Interviewer: The target is a polyketide cyclase/dehydrase from Rhodococcus: MAYILESTHIDVPPAAAWDALRDCGALHTRLASGFVTDTVLDRGDRVVTFCDGSVVRERLDSCAEHAHRLAWSIVDGPYLHHHASAQVSDDGHGATDFVWIADVHPDTLAERTAQMMRLGIEAVRRTLDTR

The starting antibody Fv, numbered sequentially along each chain, is: VH: QVQLVQSGAEVKKPGASVKVSCKASGYTFTDYSISWVRQAPGQGLEWMGVIFTKGITLYAQKLQGRVTMTTDTSTSTAYMELRSLRSDDTAVYYCARVGPQRMDVWGQGTTVTVSS VL: DIQMTQSPSSLSASVGDRVTITCRASEDVYNYLSWYQQKPGKAPKLLIYAADNLQTGVPSRFSGSGSGTDFTLTISSLQPEDFATYYCQQSFFFSTFGQGTKLEIK

Folding the sequences together gives this model.
């Protein structure tokens, strides 16, 4: 099991960042525009199309309003196990720390997953900072 | 007919830059990403990077810092600029249209020769 | 980076032969694997995408199989126009090509 952590600072209030993060069907418009090009809700899942044309099914595991934390799993990709979360918090000055964590298996996917997450978190920063 | 037409051959000295163009026709340019691939004489294909439909770029680690990929949607043209050229940058440079899980249409290639 | 290793590096075969070419990825790439044909002086041509899907216009003698780390391109009955170099490519965001397999006429 490999642990990956990526984070960024976003110059918006945490409540605004959370509102975008919790809107699970709006990845491609409100959270990670450009990195995600389409999102379709399907019961407890979302079907996510990325900018390279790849498509994955993400099961929405939890949405913790009080913690500003969303958790999900990729259930149809190369992973034997994938669990991820994104959490927003106050940076101490009314702006946002955005933290994306993933636990993945097989461990050989860790570096590729981290590279993808770095591209995605930069898209999150750019999408949210333009508000 | 879907087509990618690249700019002509270039001869450059070490330390110079080259900018190759790739003009698309026969499809909606903004619906597909453009990838760049090079091939040194007698060698295999080397992926250089991609510019996605919304302008996000991803470059091969080897080329990070020396390559810039851009598009001009008004002319349906993609560009690849490689800076600080070295003799081992001598290659044929291809652009390719990227659809889901495939590079389905390729340009004719542009020969770039780097020699002193 | 994910390394793609093709086997063999070259082979000679006769018209009508069944030919197999393999590609092994250093990491799991699921089905994000494509195969290309390249003739001297020409751009590559897509044959197979998503491991086993035949591109439109490609003859049915070409087929792909595999997932994860081990993939195979098969030509069921080699034709004179099939003498070329073949490349596999993984494309899970970053992309990598195999080193190529040169197929020559015996």
């Amino acid at each position: 099991m490999a642990y990956i952590l990526e984070s960024t600072h976003i110059d918006v209030p945490p409540a605004a960042a959370w509102d975008a993060l919790r809107d699970c069907g709006a990845l491609h418009t409100r959270l990670a525009s450009g990195f995600v090009t389409d999102t379709v809700l399907d019961r407890g899942d979302r079907v996510v199309t990325f900018c390279d044309g790849s498509v994955v099914r993400e099961r929405l595991d939890s949405c913790a309003e009080h913690a500003h934390r969303l958790a999900w799993s990729i259930v149809d990709g190369p992973y034997l196990h994938h669990h991820a979360s994104a959490q927003v918090s106050d940076d101490g000055h009314g702006a946002t720390d955005f933290v994306w964590i993933a636990d993945v298996h097989p461990d050989t996917l860790a570096e590729r997953t981290a590279q993808m997450m770095r591209l995605g978190i930069e898209a999150v920063r750019r999408t949210l900072d333009t508000r | 007919q879907v087509q990618l037409v690249q700019s002509g051959a270039e001869v450059k000295k070490p330390g110079a830059s080259v900018k190759v163009s790739c003009k698309a026709s026969g499809y909606t340019f903004t619906d597909y990403s453009i990838s760049w691939v090079r091939q040194a004489p007698g060698q295999g294909l080397e992926w250089m990077g991609v510019i996605f439909t919304k302008g996000i770029t991803l470059y091969a680690q080897k080329l990070q810092g020396r390559v810039t990929m851009t598009t001009d949607t008004s002319t349906s043209t993609a560009y690849m600029e490689l800076r600080s050229l070295r003799s081992d940058d001598t290659a044929v440079y291809y652009c390719a249209r990227v659809g889901p899980q495939r590079m389905d249409v390729w340009g004719q290639g542009t020969t770039v020769t780097v020699s002193s | 980076d994910i390394q793609m290793t093709q086997s063999p590096s070259s082979l000679s075969a006769s018209v009508g032969d069944r030919v197999t070419i393999t590609c092994r990825a250093s990491e799991d790439v699921y089905n994000y694997l494509s195969w290309y044909q390249q003739k001297p002086g020409k751009a590559p041509k897509l044959l197979i995408y998503a491991a086993d899907n035949l591109q439109t216009g490609v003859p049915s003698r070409f087929s792909g199989s595999g997932s994860g780390t081990d993939f195979t391109l098969t030509i069921s009955s080699l034709q004179p126009e099939d003498f070329a170099t073949y490349y596999c490519q993984q494309s899970f965001f970053f992309s990598t090509f195999g080193q190529g397999t040169k197929l020559e006429i015996k």

Designer: All structures and effects on binding here are a model's predictions, not measurements.

Interviewer: Were the binder to carry Phe94Leu in its light chain (LC), how would it fare against the starting design?

Designer: Likely far worse. LC Phe94, in CDR-L3, rests against Gln115 on a target helix. Leucine is also hydrophobic, but smaller and without a flat ring, and the model cannot place this candidate reliably. So modest a contact hardly explains so large a drop.

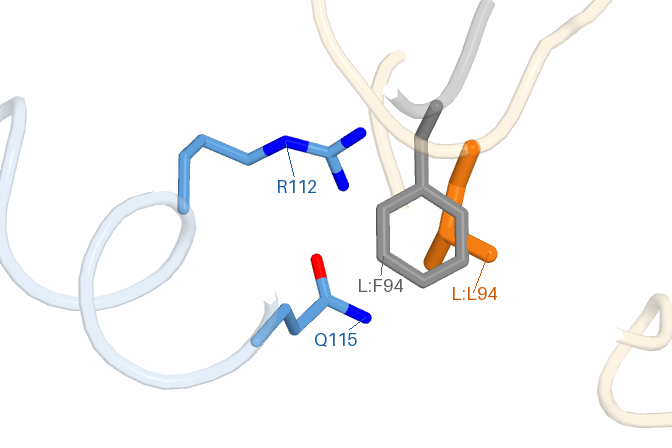
LC Phe94Leu near target Arg112 and Gln115, with the old side chain gray, the new one orange and target residues blue. The close-ups each come from a single predicted structure, whose polar contacts are dashed; only those that persist from model to model count as bonds in the text.

Interviewer: Does combining LC Tyr30Asn and LC Phe93Val damage binding?

Designer: It does; predicted binding suffers greatly. LC Tyr30, in CDR-L1, hydrogen-bonds to the backbone of target Asp76 and lies against Gly77 and Pro78. LC Phe93 nestles among target Phe35, Phe50, Cys51, Asp52, Met116 and Leu119. Both replacements remove a ring and shorten the side chain, and no dependable pose remains. Either could be responsible.

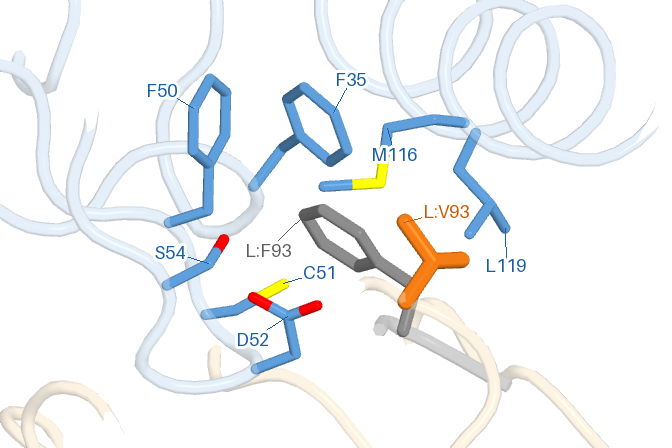
LC Phe93Val with target Phe35, Phe50, Cys51, Asp52, Met116 and Leu119.

Interviewer: Does the binder do better with LC Phe92Asp?

Designer: No, it is predicted to do far worse. LC Phe92 leans on target Pro78 and Arg112, and its backbone hydrogen-bonds to that arginine. Aspartate might seem a natural partner for arginine, but the model finds no convincing complex. Presumably a short, charged side chain cannot replace the ring's broad nonpolar surface.

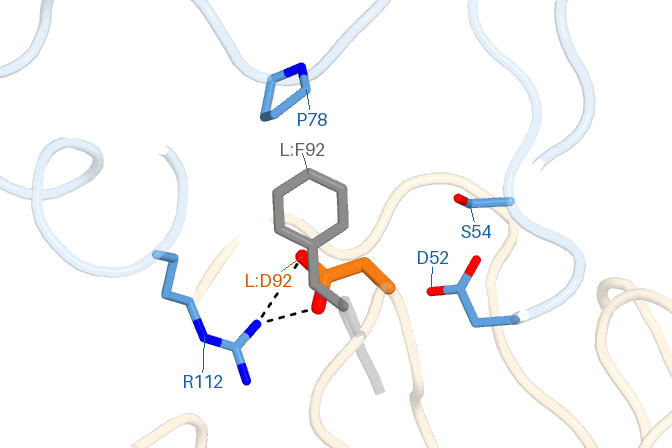
LC Phe92Asp with target Asp52, Ser54, Pro78 and Arg112.

Interviewer: Where does a candidate with Phe52Ile and Ile56Leu in the heavy chain (HC) stand?

Designer: Far ahead in the predictions, so it becomes the current lead. Both positions are in CDR-H2. HC Phe52 contacts target Cys51 and Asp52, whereas isoleucine contacts Gly34 and Cys51. HC Ile56 touches target Gly34, Phe35 and Leu119, whereas leucine lies along the helix at Leu119, Glu122, Ala123 and Arg126.

HC Lys54 gives up target Gly34 and gains a backbone hydrogen bond to Arg126. HC Ser33 now bonds to the backbone of target Cys51, and HC Val98 meets target Asp52. The new aliphatic shapes seem to seat the heavy chain better, though neither replacement can be credited alone.

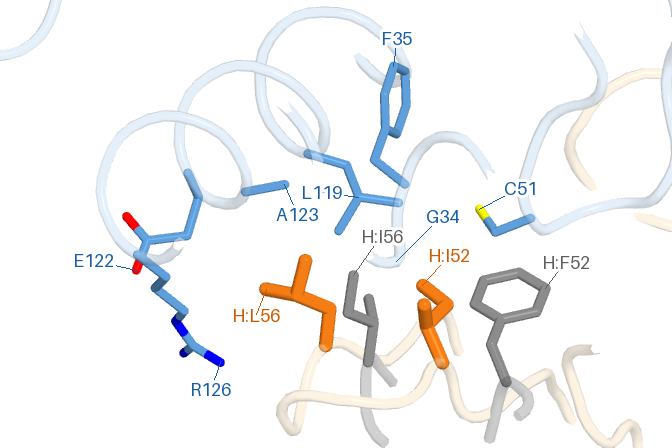
HC Phe52Ile and Ile56Leu with target Gly34, Phe35, Cys51, Leu119, Glu122, Ala123 and Arg126.

Interviewer: Does HC Ile52Tyr make the current lead less effective?

Designer: Yes, far less effective, by the model's estimate. HC Ile52 fits against the target loops at Gly34 and Cys51, and with tyrosine the pose becomes uncertain. A bulky ring tipped with a hydroxyl probably suits that space poorly.

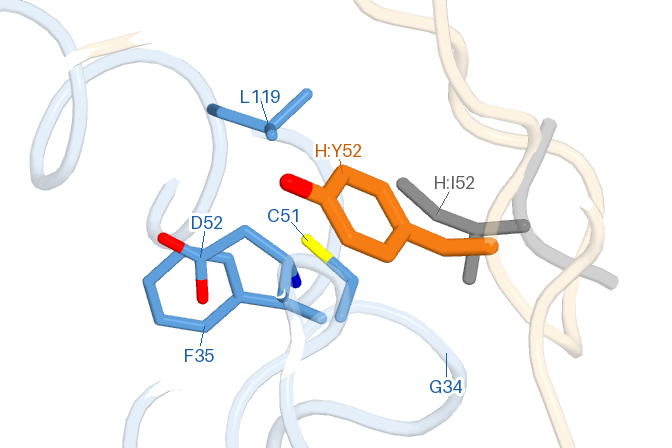
HC Ile52Tyr laid onto the earlier design's pose, with target Gly34, Phe35, Cys51, Asp52 and Leu119.

Interviewer: How would the binder fare with LC Glu27Gln?

Designer: Likely on par with the current lead, which stays in place. LC Glu27, in CDR-L1, forms a salt bridge with target Arg112. Glutamine, similar in size but neutral, hydrogen-bonds to target Thr108 instead. Either the new bond compensates or the salt bridge contributes little.

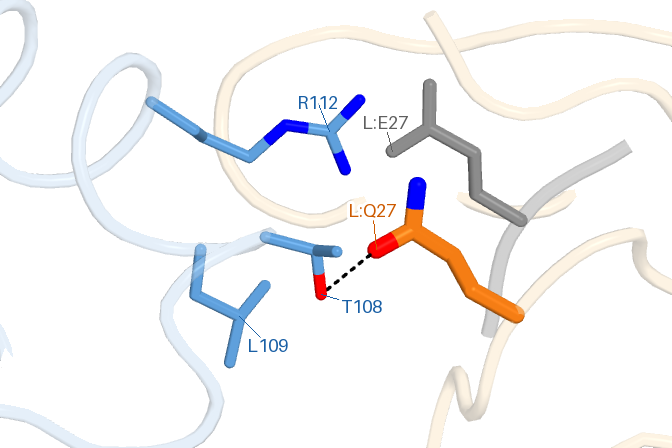
LC Glu27Gln with target Thr108, Leu109 and Arg112.

Interviewer: Do HC Ser33Val and LC Tyr32Leu together harm binding?

Designer: They do; predicted binding suffers. HC Ser33, in CDR-H1, hydrogen-bonds to the backbone of target Cys51, while valine only rests against that residue. LC Tyr32 touches target Ser54 and Pro78 and bonds to the backbone of Val55, while leucine keeps just Ser54. LC Tyr30 also loses its bond to target Asp76, although LC Phe93 gains contact with Leu119. Removing the hydroxyls plausibly costs polar anchoring, but the two effects cannot be separated.

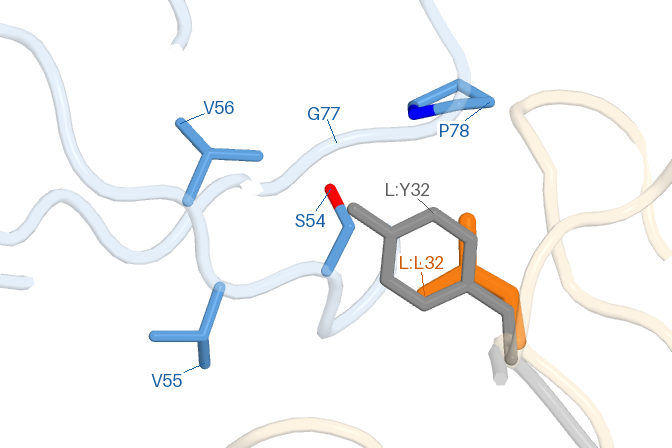
LC Tyr32Leu with target Ser54, Val55, Val56, Gly77 and Pro78.

Interviewer: Is binding better with HC Pro100Gln?

Designer: No, it is expected to be far worse. HC Pro100, in CDR-H3, sits against Thr49 on a target strand. Glutamine keeps that contact, adds a hydrogen bond there and reaches target Val55. However, LC Tyr30 loses its bond to target Asp76, and LC Tyr32 comes away from Pro78. Proline's rigidity may hold the loop in a shape that lets both chains settle.

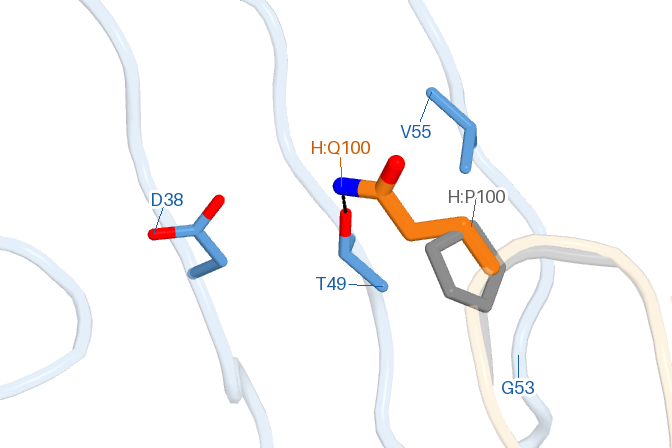
HC Pro100Gln with target Asp38, Thr49, Gly53 and Val55.

Interviewer: Where does LC Ser91Asn stand relative to the current lead?

Designer: Behind it, as modelled. Serine and asparagine alike only graze target Asp52 and Ser54, so the differences lie nearby. LC Tyr32 gains packing against target Val55, and LC Phe94 against Arg112, but LC Phe92 loses Arg112 and LC Tyr30 loses its bond to Asp76. The larger side chain may nudge the surrounding rings out of position.

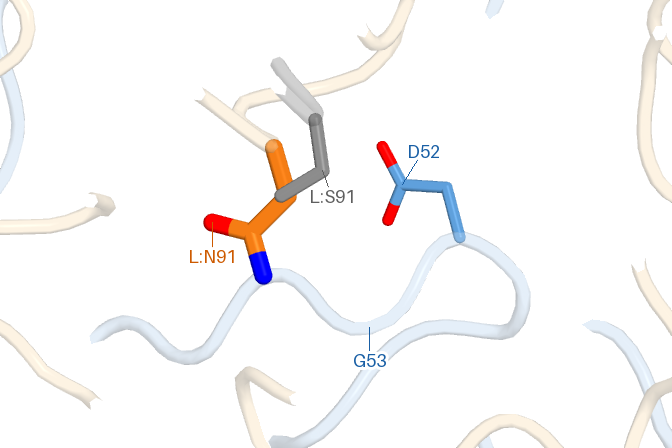
LC Ser91Asn with target Asp52 and Gly53.

Interviewer: Does HC Ser33His render the binder less effective?

Designer: Yes, the prediction is far poorer, with no trustworthy pose. Serine's small hydroxyl reaches the backbone of target Cys51. Histidine can form hydrogen bonds too, but its ring probably cannot fit with the same geometry.

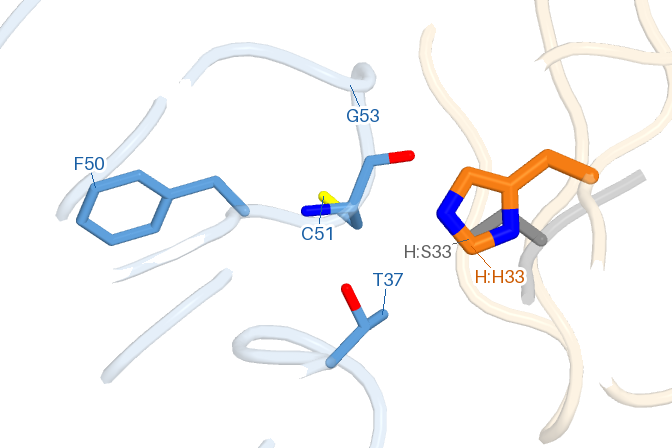
HC Ser33His with target Thr37, Phe50, Cys51 and Gly53.

Interviewer: How would a candidate carrying HC Leu56Arg and HC Val98Pro fare?

Designer: Likely far worse than the current lead. HC Leu56 covers the target helix from Leu119 to Arg126, and HC Val98, in CDR-H3, meets target Asp52. After the replacements, the model settles on no clear arrangement. Arginine could pair with target Glu122, but it also brings positive charge near Arg126, while proline could distort CDR-H3. Either or both may be at fault.

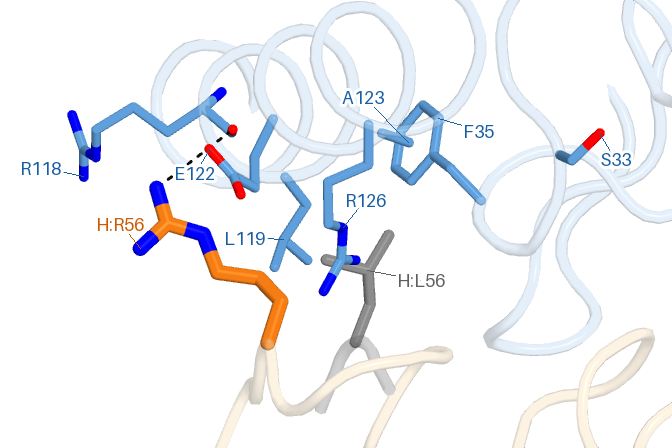
HC Leu56Arg with target Phe35, Leu119, Glu122, Ala123 and Arg126.

Interviewer: Does LC Phe93Thr damage binding?

Designer: It does; computed binding falls sharply. In the current lead, LC Phe93 presses against target Asp52 and Met116, and its backbone hydrogen-bonds to Asp52. Threonine has the same backbone groups, yet yields no reliable pose. This suggests the ring's bulk matters, consistent with the earlier candidate containing valine here.

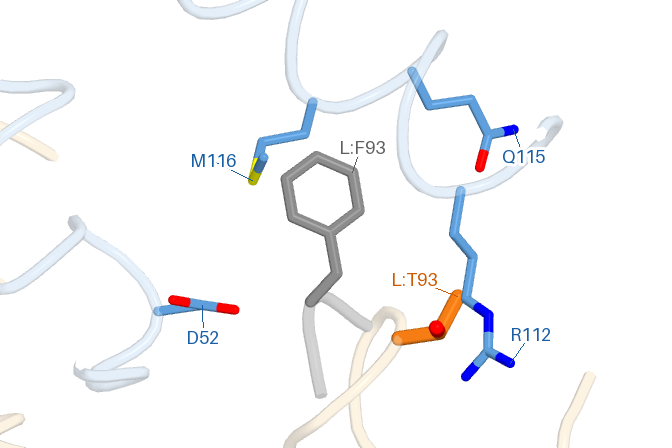
LC Phe93Thr laid onto the earlier design's pose, with target Asp52, Arg112, Gln115 and Met116.

Interviewer: Does the binder do better with LC Tyr32Leu plus LC Phe94Ile?

Designer: No, far worse in the model, which cannot dock it with confidence. Leucine lacks the hydroxyl that LC Tyr32 offers the backbone of target Val55, and isoleucine removes the ring beside target Gln115. Each position has figured in an earlier setback, but this pair does not show how the loss divides.

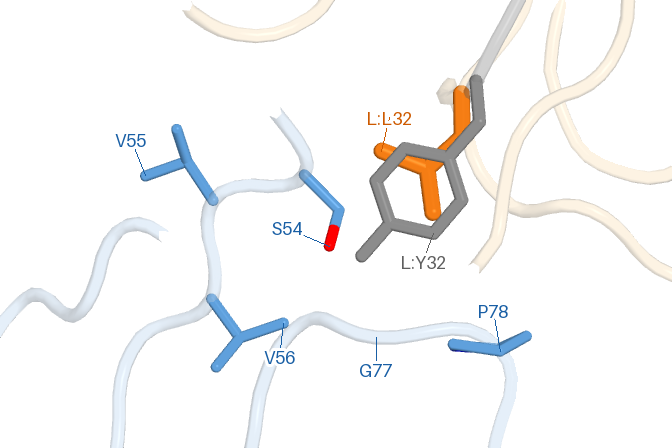
LC Tyr32Leu with target Ser54, Val55, Val56, Gly77 and Pro78.

Interviewer: Where does HC Asp31Lys stand?

Designer: Ahead in predicted binding, so it is carried forward in the current lead. Both side chains at this CDR-H1 position only brush target Thr37, and LC Phe94 actually loses its contact with Gln115. The contacts do not explain the gain. Reversing the charge may suit nearby acidic target residues such as Asp38, but that is conjecture.

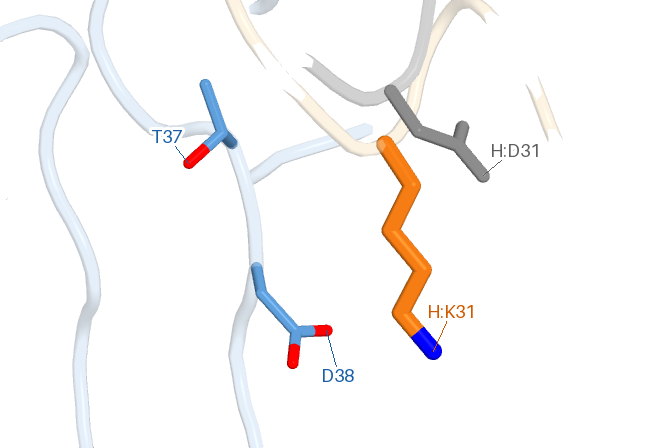
HC Asp31Lys with target Thr37 and Asp38.

Interviewer: Do HC Ser33Gly and HC Ile52Tyr together make the binder less effective?

Designer: Yes, much less effective, according to the prediction. Glycine gives up serine's bond to target Cys51 and makes no stable contact. In this lead HC Ile52 touches target Gly34, Phe35, Cys51 and Leu119; tyrosine keeps Gly34 and Cys51 and adds Thr37, but loses the other two.

The binder shifts. HC Leu56 picks up target Phe35, LC Tyr30 merely touches Asp76 instead of bonding to it, and LC Phe92 trades Leu109 and Arg112 for Tyr79. Whatever room glycine frees, it does not appear to rescue tyrosine.

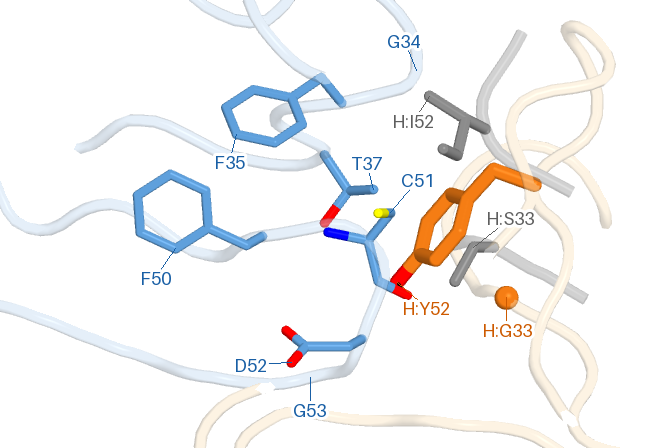
HC Ser33Gly and Ile52Tyr with target Gly34, Phe35, Thr37, Cys51 and Asp52.

Interviewer: Were the binder to carry HC Pro100Arg, how would it fare?

Designer: Likely worse than the current lead. Arginine leaves proline's partner, target Thr49, to form a salt bridge with Asp38 and touch Val55. LC Phe94 regains target Gln115, but LC Phe93 loses it, HC Ile52 loses Leu119, and LC Tyr30 again keeps only packing at Asp76. As with glutamine, an attractive local bond seems not to repay the disturbance elsewhere.

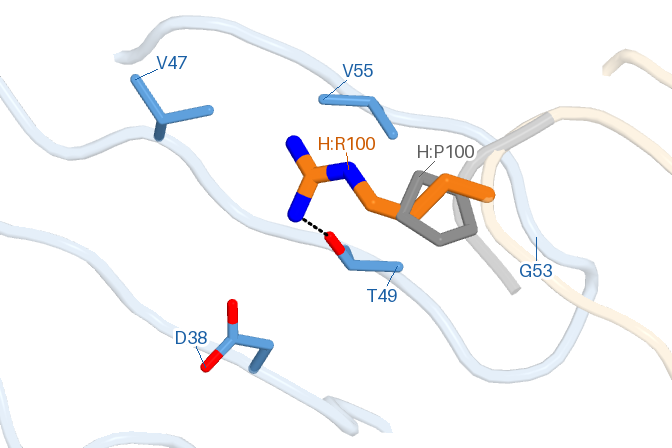
HC Pro100Arg with target Asp38, Val47, Thr49, Gly53 and Val55.

Interviewer: Which design comes out best overall?

Designer: The one with HC Asp31Lys, Phe52Ile and Ile56Leu and an unchanged light chain. It has a confidently modelled interface and is predicted to bind far better than the start: VH: QVQLVQSGAEVKKPGASVKVSCKASGYTFTKYSISWVRQAPGQGLEWMGVIITKGLTLYAQKLQGRVTMTTDTSTSTAYMELRSLRSDDTAVYYCARVGPQRMDVWGQGTTVTVSS VL: DIQMTQSPSSLSASVGDRVTITCRASEDVYNYLSWYQQKPGKAPKLLIYAADNLQTGVPSRFSGSGSGTDFTLTISSLQPEDFATYYCQQSFFFSTFGQGTKLEIK

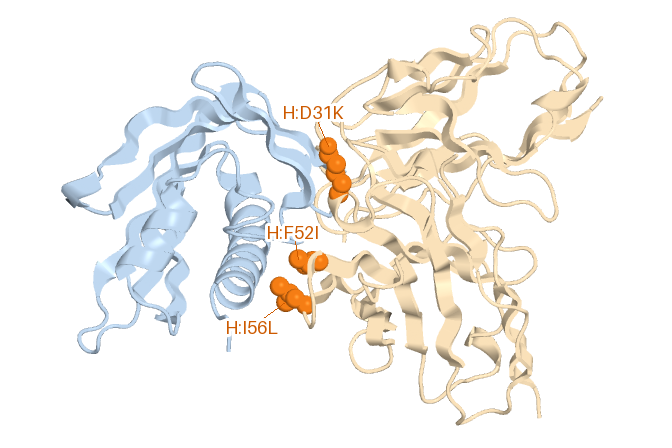
The final complex, with the target pale blue, the binder pale orange and side chains that differ from the start as orange spheres.

Interviewer: What does this target want from a binder?

Designer: On the heavy chain, the predictions favor an aliphatic pair: HC Ile52 against the target's Gly34, Phe35 and Cys51, and HC Leu56 along the helix from Leu119 to Arg126. They also favor a small hydrogen-bonding serine at HC 33, proline at HC 100 and, less explicably, lysine over aspartate at HC 31.

On the light chain, they favor keeping the aromatic cluster. LC Phe92 and Phe93 cover target Pro78, Asp52 and the helix around Arg112 and Met116, and leucine is a poor substitute for neighboring LC Phe94. LC Tyr30 and Tyr32 bond to target Asp76 and Val55, though these tyrosines change only in paired replacements. Loss of the Asp76 bond repeatedly accompanies poorer predictions, whereas LC 27 tolerates losing its charge.

The predictions argue against shrinking those rings, enlarging HC 33 or LC 91, putting tyrosine at HC 52, or gaining a local polar bond at the expense of the wider fit.